The target is a DUF1653 domain-containing protein from Alphaproteobacteria.

Target sequence: MSAPVEEMARYRCTGDDGTPLVVVEYRYIFTTEGDAGVRQHPGAAWLSLLNGEPVRYVDADTFEVTSSGEMLRRA

Starting antibody Fv, numbered sequentially along each chain: VH: EVQLVESGGGLVQPGGSLRLSCAASGFTISNVNIHWVRQAPGKGLEWVAAISPRTGRIYYADSVKGRFTISADTSKNTAYLQMNSLRAEDTAVYYCSRAEGLDPLDVWGQGTLVTVSS VL: DIQMTQSPSSLSASVGDRVTITCRASQDIINKLAWYQQKPGKAPKLLIYSASFLQSGVPSRFSGSRSGTDFTLTISSLQPEDFATYYCQQYDIYPATFGQGTKVEIK

Predicted starting complex, target first:
Amino acid sequence: MSAPVEEMARYRCTGDDGTPLVVVEYRYIFTTEGDAGVRQHPGAAWLSLLNGEPVRYVDADTFEVTSSGEMLRRA
Amino acid sequence: EVQLVESGGGLVQPGGSLRLSCAASGFTISNVNIHWVRQAPGKGLEWVAAISPRTGRIYYADSVKGRFTISADTSKNTAYLQMNSLRAEDTAVYYCSRAEGLDPLDVWGQGTLVTVSS
Amino acid sequence: DIQMTQSPSSLSASVGDRVTITCRASQDIINKLAWYQQKPGKAPKLLIYSASFLQSGVPSRFSGSRSGTDFTLTISSLQPEDFATYYCQQYDIYPATFGQGTKVEIK
């Protein structure tokens, strides 16, 4: 059984031609139990467009569609 | 062991120049973003600049734009901050730090002191 | 630019006390808020990322929470090693601004 996936955030962006796009951040959320109780541990983030195309994080202003190399800018 | 080590700080007169280095070990800087953050004596933290070495994208705080240049040499696994036209208010400890993916600054150097004084 | 207003600027507390520090963003930053601890003469150390997630190796007495643009760092039972200055930072957009800091001192 894999850990639950949570949507962490959505980012409004624009493509090269000015097309508005949305990038979604996901993470697996793991839990552990210790002396202080149950604690959540997020895994590494992954990003996609709404249509499922994979996206790579570049920096706070910029994402990249990995299949095409298109750079997306935060709106 | 993941580590960043700053060097190049020192005493410089107003209007002078200084180049800081940020040498990385235990990871490859092309896979992260490198930030410079400074702290004036007795003051808080101030974000200065960031670079994405893989893409060459660069950002500056307004207080340093036009005077400071951030760069990276991935073959040396080192980032740099070229500081020109230095002013007294640039006196600070300068830290370099890294950010992996969407996460904030998790590895910091110990800092290098820059003093701008006559 | 996003202003981060941190309060209080300082506080005095005893070992075992519950300590709460707040940080307010001047606009929405989603959950892109970090908390750092800094001891005199040392570099900052990351405690909390994404507003509420504990960095590896950080004791479980530290926790973070978010309500809109208001963020809180809580130390449930202050220990001697927790006397330090704490900073919030937003990292949603550049410039990735810090709060002014909160100095936690021994009473």
């Amino acid at each position: 059984m894999s850990a639950p996936v949570e949507e962490m955030a959505r980012y409004r962006c624009t493509g090269d031609d000015g097309t508005p796009l949305v990038v979604v951040e996901y993470r697996y959320i793991f839990t552990t139990e210790g002396d202080a109780g149950v604690r959540q541990h997020p895994g590494a983030a992954w990003l996609s467009l709404l249509n499922g195309e994979p996206v790579r994080y570049v920096d706070a202003d910029t994402f990249e569609v990995t299949s095409s190399g298109e750079m997306l800018r935060r709106a | 062991e993941v580590q960043l080590v700053e060097s190049g700080g020192g005493l410089v007169q107003p209007g002078g120049s200084l180049r800081l280095s940020c040498a990385a070990s235990g990871f490859t800087i092309s896979n992260v973003n490198i930030h410079w953050v400074r702290q004036a004596p007795g003051k808080g933290l101030e974000w200065v600049a960031a670079i994405s070495p893989r893409t060459g994208r660069i950002y500056y705080a307004d207080s340093v734009k036009g005077r400071f240049t951030i760069s990276a040499d991935t073959s040396k696994n080192t980032a740099y901050l070229q500081m020109n036209s230095l002013r007294a208010e640039d006196t600070a400890v300068y830290y370099c730090s890294r950010a992996e993916g969407l996460d904030p600054l998790d590895v910091w150097g110990q800092g290098t002191l820059v003093t701008v004084s006559s | 630019d996003i202003q981060m207003t941190q309060s209080p600027s300082s506080l005095s507390a005893s070992v075992g006390d519950r300590v709460t520090i707040t940080c307010r963003a001047s606009q929405d930053i989603i959950n892109k808020l970090a908390w750092y601890q800094q001891k005199p003469g040392k570099a900052p150390k990351l405690l909390i990322y994404s507003a509420s997630f504990l960095q590896s190796g950080v004791p479980s007495r530290f926790s973070g929470s978010r309500s809109g643009t208001d963020f809180t760092l809580t130390i449930s039972s202050l220990q001697p090693e927790d006397f330090a200055t704490y900073y919030c930072q937003q990292y949603d957009i550049y410039p990735a601004t810090f709060g002014q800091g909160t100095k936690v001192e021994i009473k």

All structures and binding effects described here are computed, and none has been observed experimentally.

Is my colleague right that heavy R54K/light F53L should bind more poorly than the starting design? Yes, predicted binding is far weaker. Heavy R54 in CDR-H2 lies near the like-charged target R56, and lysine keeps that charge. Light F53 in CDR-L2 rests against target M8, I29 and P42, a nonpolar patch that leucine may cover less well. The variant has no reliable pose, so this is only an inference. Both substitutions are dropped.

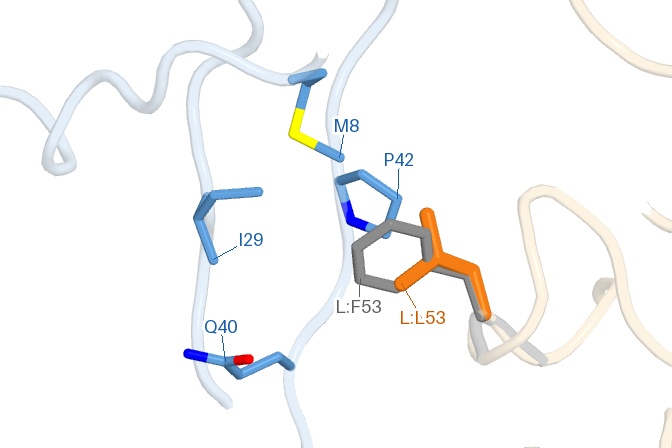
Light F53L overlaid on the earlier pose near target M8, I29, Q40 and P42, with the old side chain gray, the new one orange and target residues blue. Throughout, dashed lines are the polar contacts of just the one model drawn; some don't hold up in repeat predictions, and the text doesn't count them.

Does heavy L102T/light F53I favour or disfavour binding? It strongly disfavours predicted binding. Heavy L102 in CDR-H3 nestles among target Y11, E25, L47 and Y57, where threonine would be shorter and more polar. Light F53 again loses its ring. No dependable complex emerges, perhaps because both nonpolar contacts suffer, and the starting design stays.

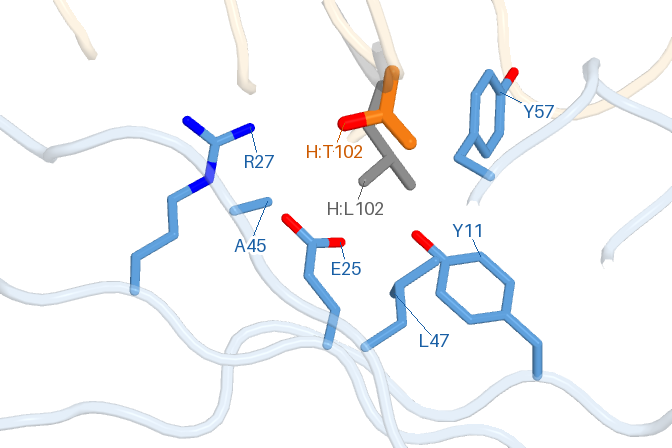
Heavy L102T overlaid on the earlier pose near target Y11, E25, L47 and Y57.

Does heavy A99R/light I30S make the binder bind better? Yes, predicted binding goes up. In CDR-L1, light I30 lay against target Y11, whereas the smaller serine sits against target A9. Heavy A99 in CDR-H3 had no steady contact, and arginine only grazes target A60. Elsewhere, heavy N33 gains a hydrogen bond to target D59, and heavy Y59 moves its own from target D59 to D61. This rearrangement may explain the gain, though neither substitution can be credited alone. The variant becomes the best design so far.

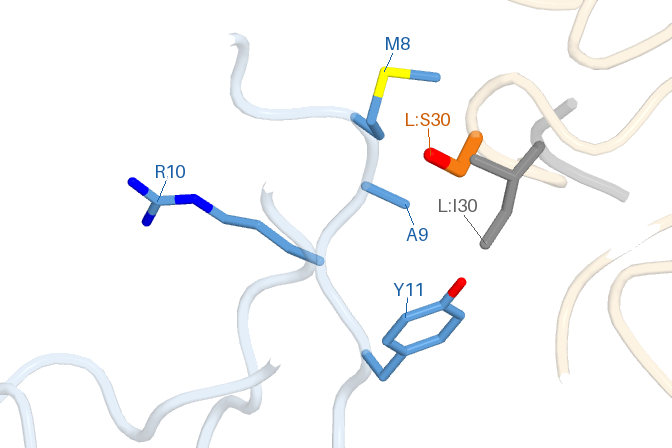
Light I30S beside target M8, A9, R10 and Y11.

Should I prioritize heavy Y59N/D103G? No, predicted binding falls sharply. Heavy Y59 in CDR-H2 touches and hydrogen-bonds to target D61, while heavy D103 in CDR-H3 forms a salt bridge with target R27. The variant adopts a different pose, in which asparagine just brushes target V38 and glycine makes no lasting contact. Losing two polar anchors plausibly lets the binder move, and the pair is set aside.

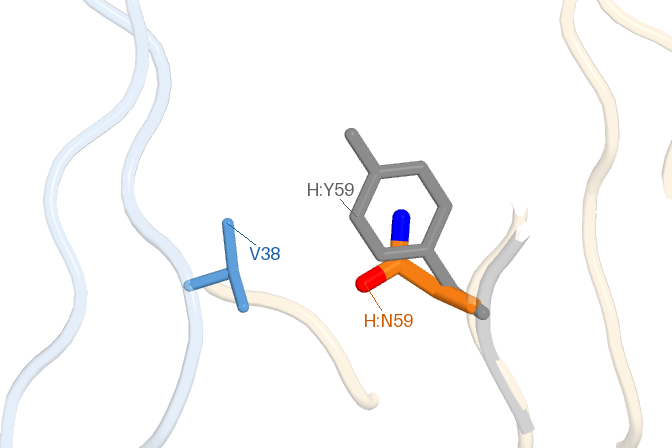
Heavy Y59N near target V38, with the old binder overlaid on the new pose.

Is it true that light S56R/I93Y should bind more poorly than the best design so far? Yes, it is predicted to be far worse. Light position 56 in CDR-L2 has no steady contact with either side chain. In CDR-L3, light Y93 leans on target R74, which isoleucine only skimmed. However, the pose shifts, and hydrogen bonds disappear from heavy N33 and S52 to target D59 and from heavy R54 to the target V58 backbone. The added contact seems a poor trade, and neither substitution is kept.

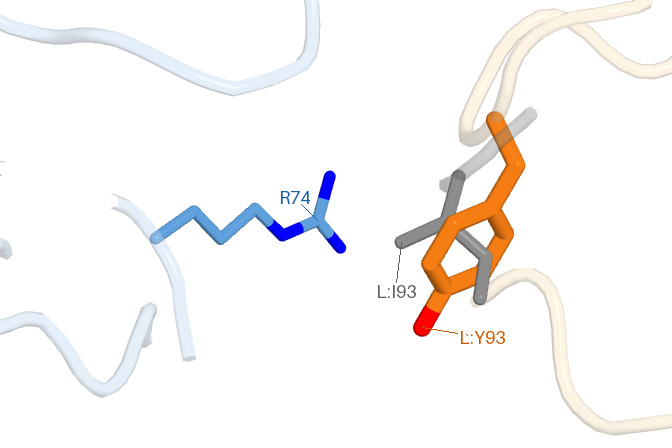
Light I93Y beside target R74.

What does heavy D103R/light Y94R do to binding? It is predicted to weaken it greatly, leaving no trustworthy pose. Reversing the charge of heavy D103 would turn its salt bridge with target R27 into repulsion. Light Y94 in CDR-L3 also gives up the ring that rests on target A60. Both original residues stay.

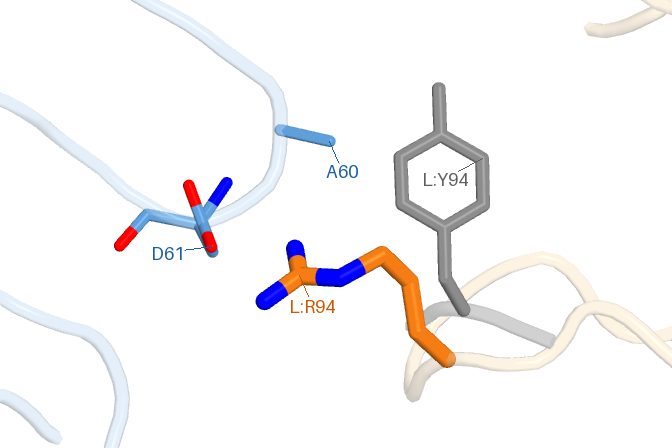
Light Y94R overlaid on the earlier pose near target A60 and D61.

Does heavy Y59W/light F53H improve binding? No, modelled binding is much worse. Heavy W59 lies against target D59 and A60 but lacks tyrosine's hydrogen bond to target D61. Light F53 touched target M8, I29, Q40 and P42, and the smaller, more polar histidine retains only P42. Heavy R57 gains a salt bridge with target D59, but heavy N33, S52 and R54 lose their hydrogen bonds to target D59 and V58. The losses appear to dominate, so the variant is dropped.

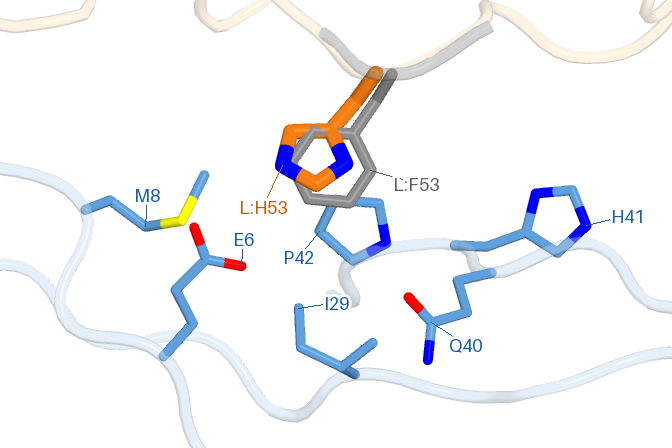
Light F53H near target M8, I29, Q40 and P42.

Is heavy R57Q/G101F worth prioritizing? No, expected binding drops steeply. Heavy R57 in CDR-H2 forms a salt bridge with target D61 and a hydrogen bond with target T62. Glutamine cannot make that salt bridge, although it removes a like charge near target R73. The backbone of heavy G101 in CDR-H3 hydrogen-bonds to target Y57, and a bulky ring might disrupt this close approach. No convincing pose is found, and the pair is discarded.

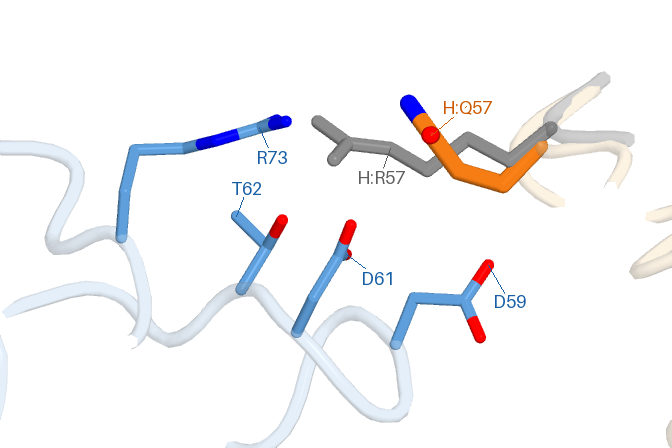
Heavy R57Q overlaid on the earlier pose near target D59, D61, T62 and R73.

Is my colleague right that heavy N33Y/light D92F should bind more poorly than the best design so far? No, it is predicted to bind more strongly. In CDR-H1, heavy Y33 keeps asparagine's hydrogen bond to target D59 and adds packing against target D59 and A60. In CDR-L3, light F92 gives up aspartate's salt bridge with target R74, keeps the backbone hydrogen bond to it, and settles against target Y11. Light K32 loses its hydrogen bond to target Y11. Together, the two rings seem to bury enough surface to outweigh these losses, and this becomes the best design so far.

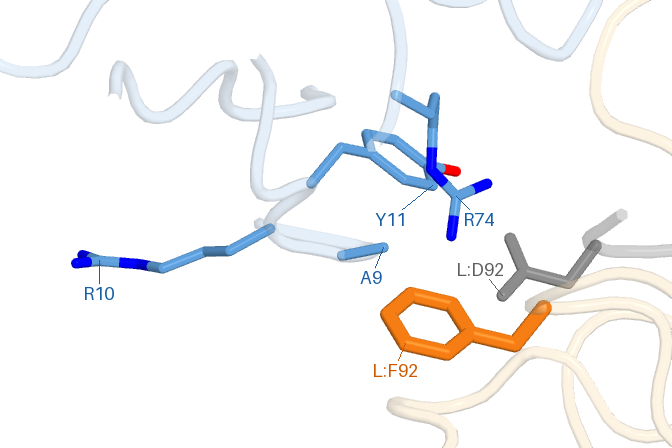
Light D92F beside target A9, R10, Y11 and R74.

Does light S30R/I93H help or hinder binding? It hinders predicted binding severely. Light S30 fits against target A9, where arginine would bring bulk and positive charge close to target R10. Light I93 only skims target R74 and A75, so its contacts explain little. The variant cannot be placed reliably and is not kept.

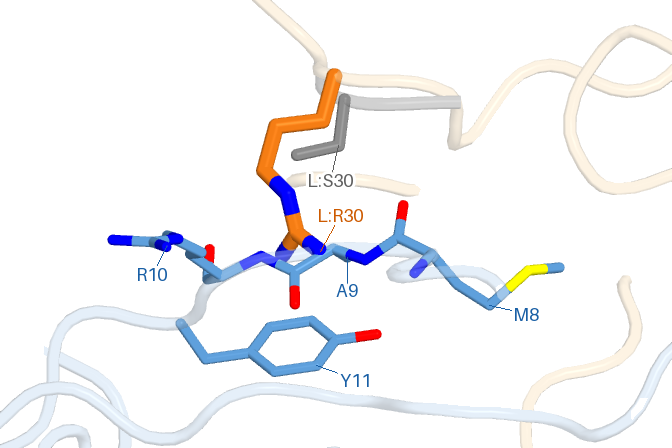
Light S30R overlaid on the earlier pose near target M8, A9, R10 and Y11.

Does light Y49R/F92I strengthen binding? No, computed binding is far weaker, with no credible pose. Light Y49, a framework residue, rests on target P42, and light F92 on target Y11. Flat rings pack well against proline and tyrosine, and charged arginine and branched isoleucine may be poor stand-ins. Both rings stay.

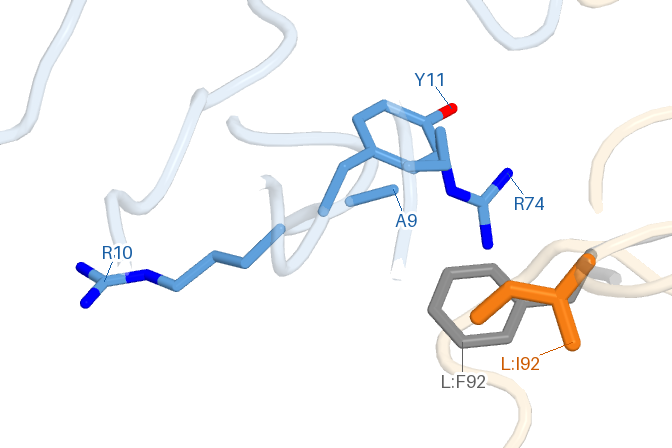
Light F92I overlaid on the earlier pose near target Y11 and R74.

Should I put heavy G101F/L102Y forward? No, predicted binding falls a long way. Heavy L102 now sits among target Y11, E25, Y57, A60 and F63, next to the backbone hydrogen bond from heavy G101 to target Y57. Two large rings probably crowd this site, although no reliable pose is available to show it. The loop is left unchanged.

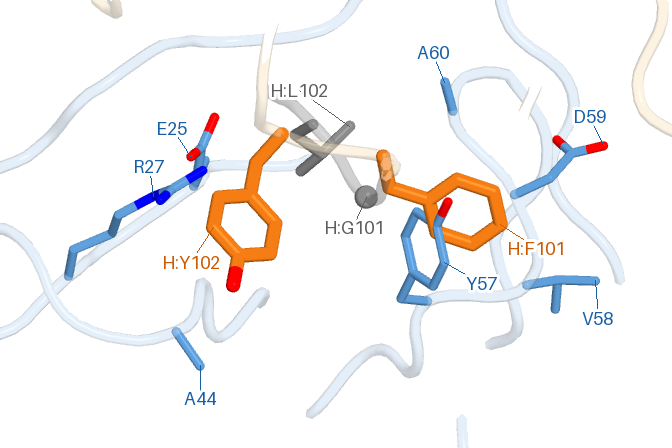
Heavy G101F/L102Y overlaid on the earlier pose near target E25, R27, Y57 and A60.

Is it true that heavy S52N/T55V should bind more poorly than the best design so far? Yes, by a wide predicted margin. Both original CDR-H2 residues hydrogen-bond to target D59, and heavy T55 also touches target T62. Valine has threonine's shape without its hydroxyl, and asparagine is longer than serine, so the bonds around the carboxylate may be disrupted. No dependable pose results, and the pair is dropped.

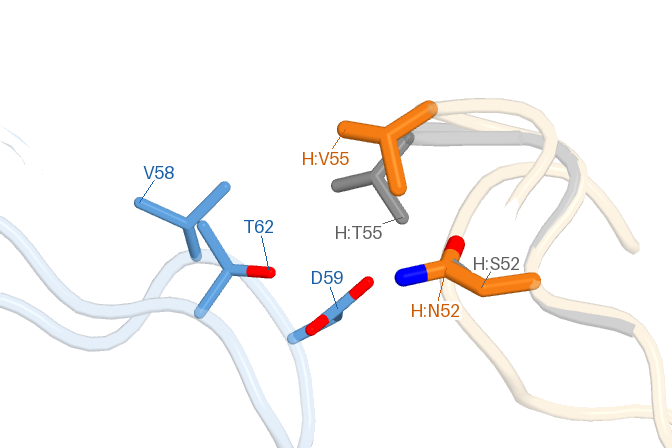
Heavy S52N/T55V overlaid on the earlier pose near target V58, D59 and T62.

Does heavy R54E/light L54R favour or disfavour binding? It heavily disfavours modelled binding, and the pose is uncertain. Heavy R54 lies on target V58 and hydrogen-bonds to its backbone, while glutamate would bring negative charge near target D59. Light L54 in CDR-L2 touches target R39, which could repel an arginine. Neither substitution is kept.

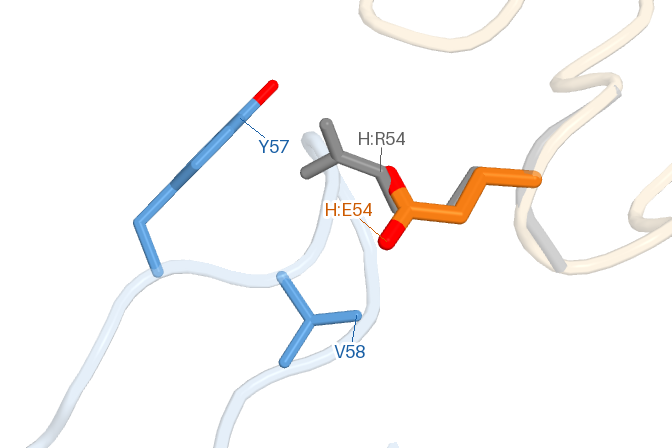
Heavy R54E overlaid on the earlier pose near target Y57 and V58.

Does heavy T55S/light L54F make the binder bind better? No, predicted binding stays about the same. Serine preserves the hydrogen bond from heavy T55 to target D59 but loses the packing against target D59 and T62, suggesting that the hydroxyl matters more than the methyl group. Light F54 touches target R39 as leucine did. The best design so far stays.

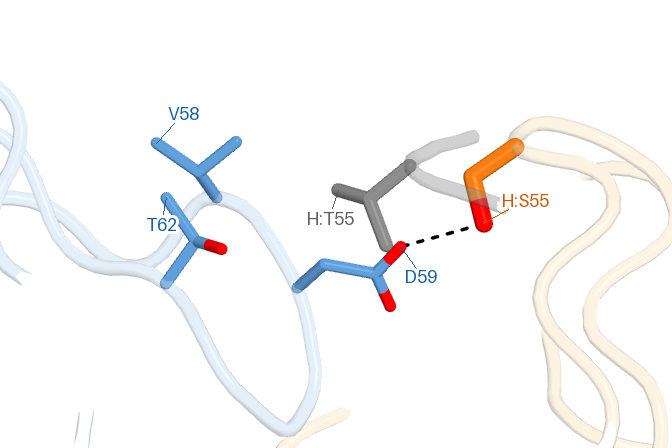
Heavy T55S beside target V58, D59 and T62.

Should I prioritize heavy L102S/light I93W? No, expected binding is far lower, and no pose is convincing. Serine would leave much of the space around heavy L102 empty, including its contacts with target Y11, Y57 and F63. Tryptophan adds bulk where light I93 only brushes target R74 and A75. Either could be responsible, and both are dropped.

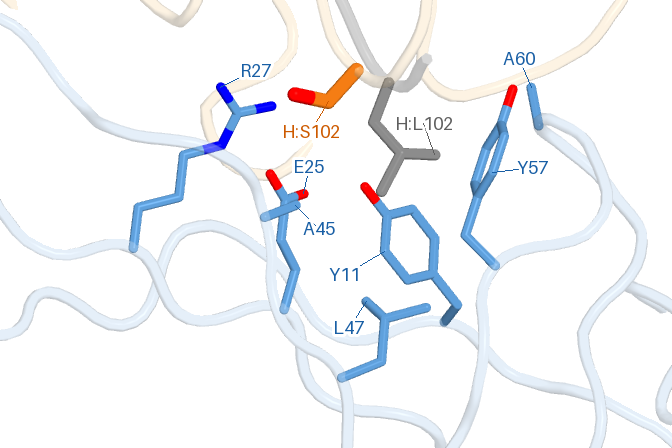
Heavy L102S overlaid on the earlier pose near target Y11, E25, Y57 and A60.

Is my colleague right that heavy T55D/light S30Y should bind more poorly than the best design so far? Yes, it is predicted to be much weaker. Aspartate would replace the heavy T55 hydroxyl with a like charge facing target D59. Tyrosine may be too large where light S30 meets target A9. The variant has no reliable pose and is set aside.

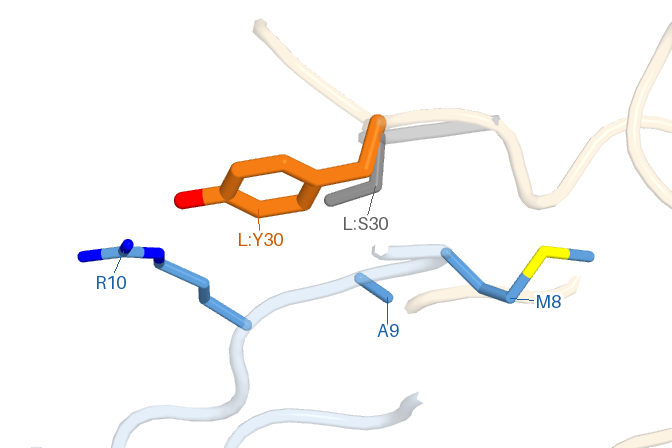
Light S30Y overlaid on the earlier pose near target M8, A9 and R10.

How does heavy Y33K/R99I affect binding? It strongly disfavours predicted binding, with no trustworthy pose. Lysine could in principle pair with target D59, but it lacks the ring that heavy Y33 lays against target D59 and A60. Heavy R99 only grazes target A60, so contacts say little about its replacement. Neither substitution is kept.

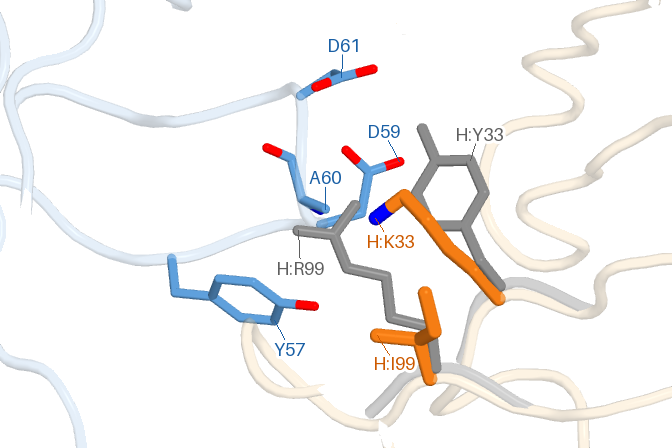
Heavy Y33K/R99I overlaid on the earlier pose near target Y57, D59, A60 and D61.

The best design overall carries heavy N33Y/A99R and light I30S/D92F. It is predicted to bind far better than the start, through a confidently modelled interface.

Final sequence: VH: EVQLVESGGGLVQPGGSLRLSCAASGFTISNVYIHWVRQAPGKGLEWVAAISPRTGRIYYADSVKGRFTISADTSKNTAYLQMNSLRAEDTAVYYCSRREGLDPLDVWGQGTLVTVSS VL: DIQMTQSPSSLSASVGDRVTITCRASQDISNKLAWYQQKPGKAPKLLIYSASFLQSGVPSRFSGSRSGTDFTLTISSLQPEDFATYYCQQYFIYPATFGQGTKVEIK

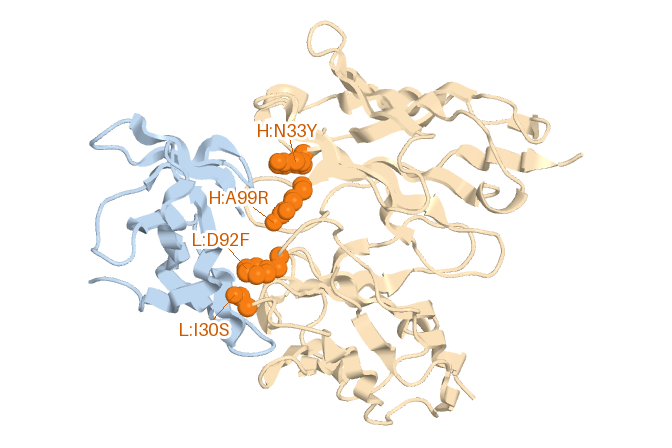
The final complex, with the target pale blue, the binder pale orange and the side chains that differ from the start as orange spheres.

Because substitutions came in pairs, preferences at single positions remain inferences. Around target D59 and D61, the predictions favour hydroxyl donors: tyrosine at heavy 33 and 59, serine at heavy 52, and threonine or serine at heavy 55. They also favour keeping heavy R54 against target V58, heavy R57 beside target D61, and the salt bridges from heavy D103 to target R27 and light K32 to target E25.

For packing, they favour a medium-sized nonpolar leucine at heavy 102, among target Y11, Y57 and F63, with glycine beside it at heavy 101. Aromatic rings suit light 49 and 53 over target P42, and light 92 against target Y11, while a small residue suits light 30. The predictions argue against like charges facing target D59 or R27, extra bulk at heavy 101 or light 30 and 93, and any new contact that costs the hydrogen bonds around target D59.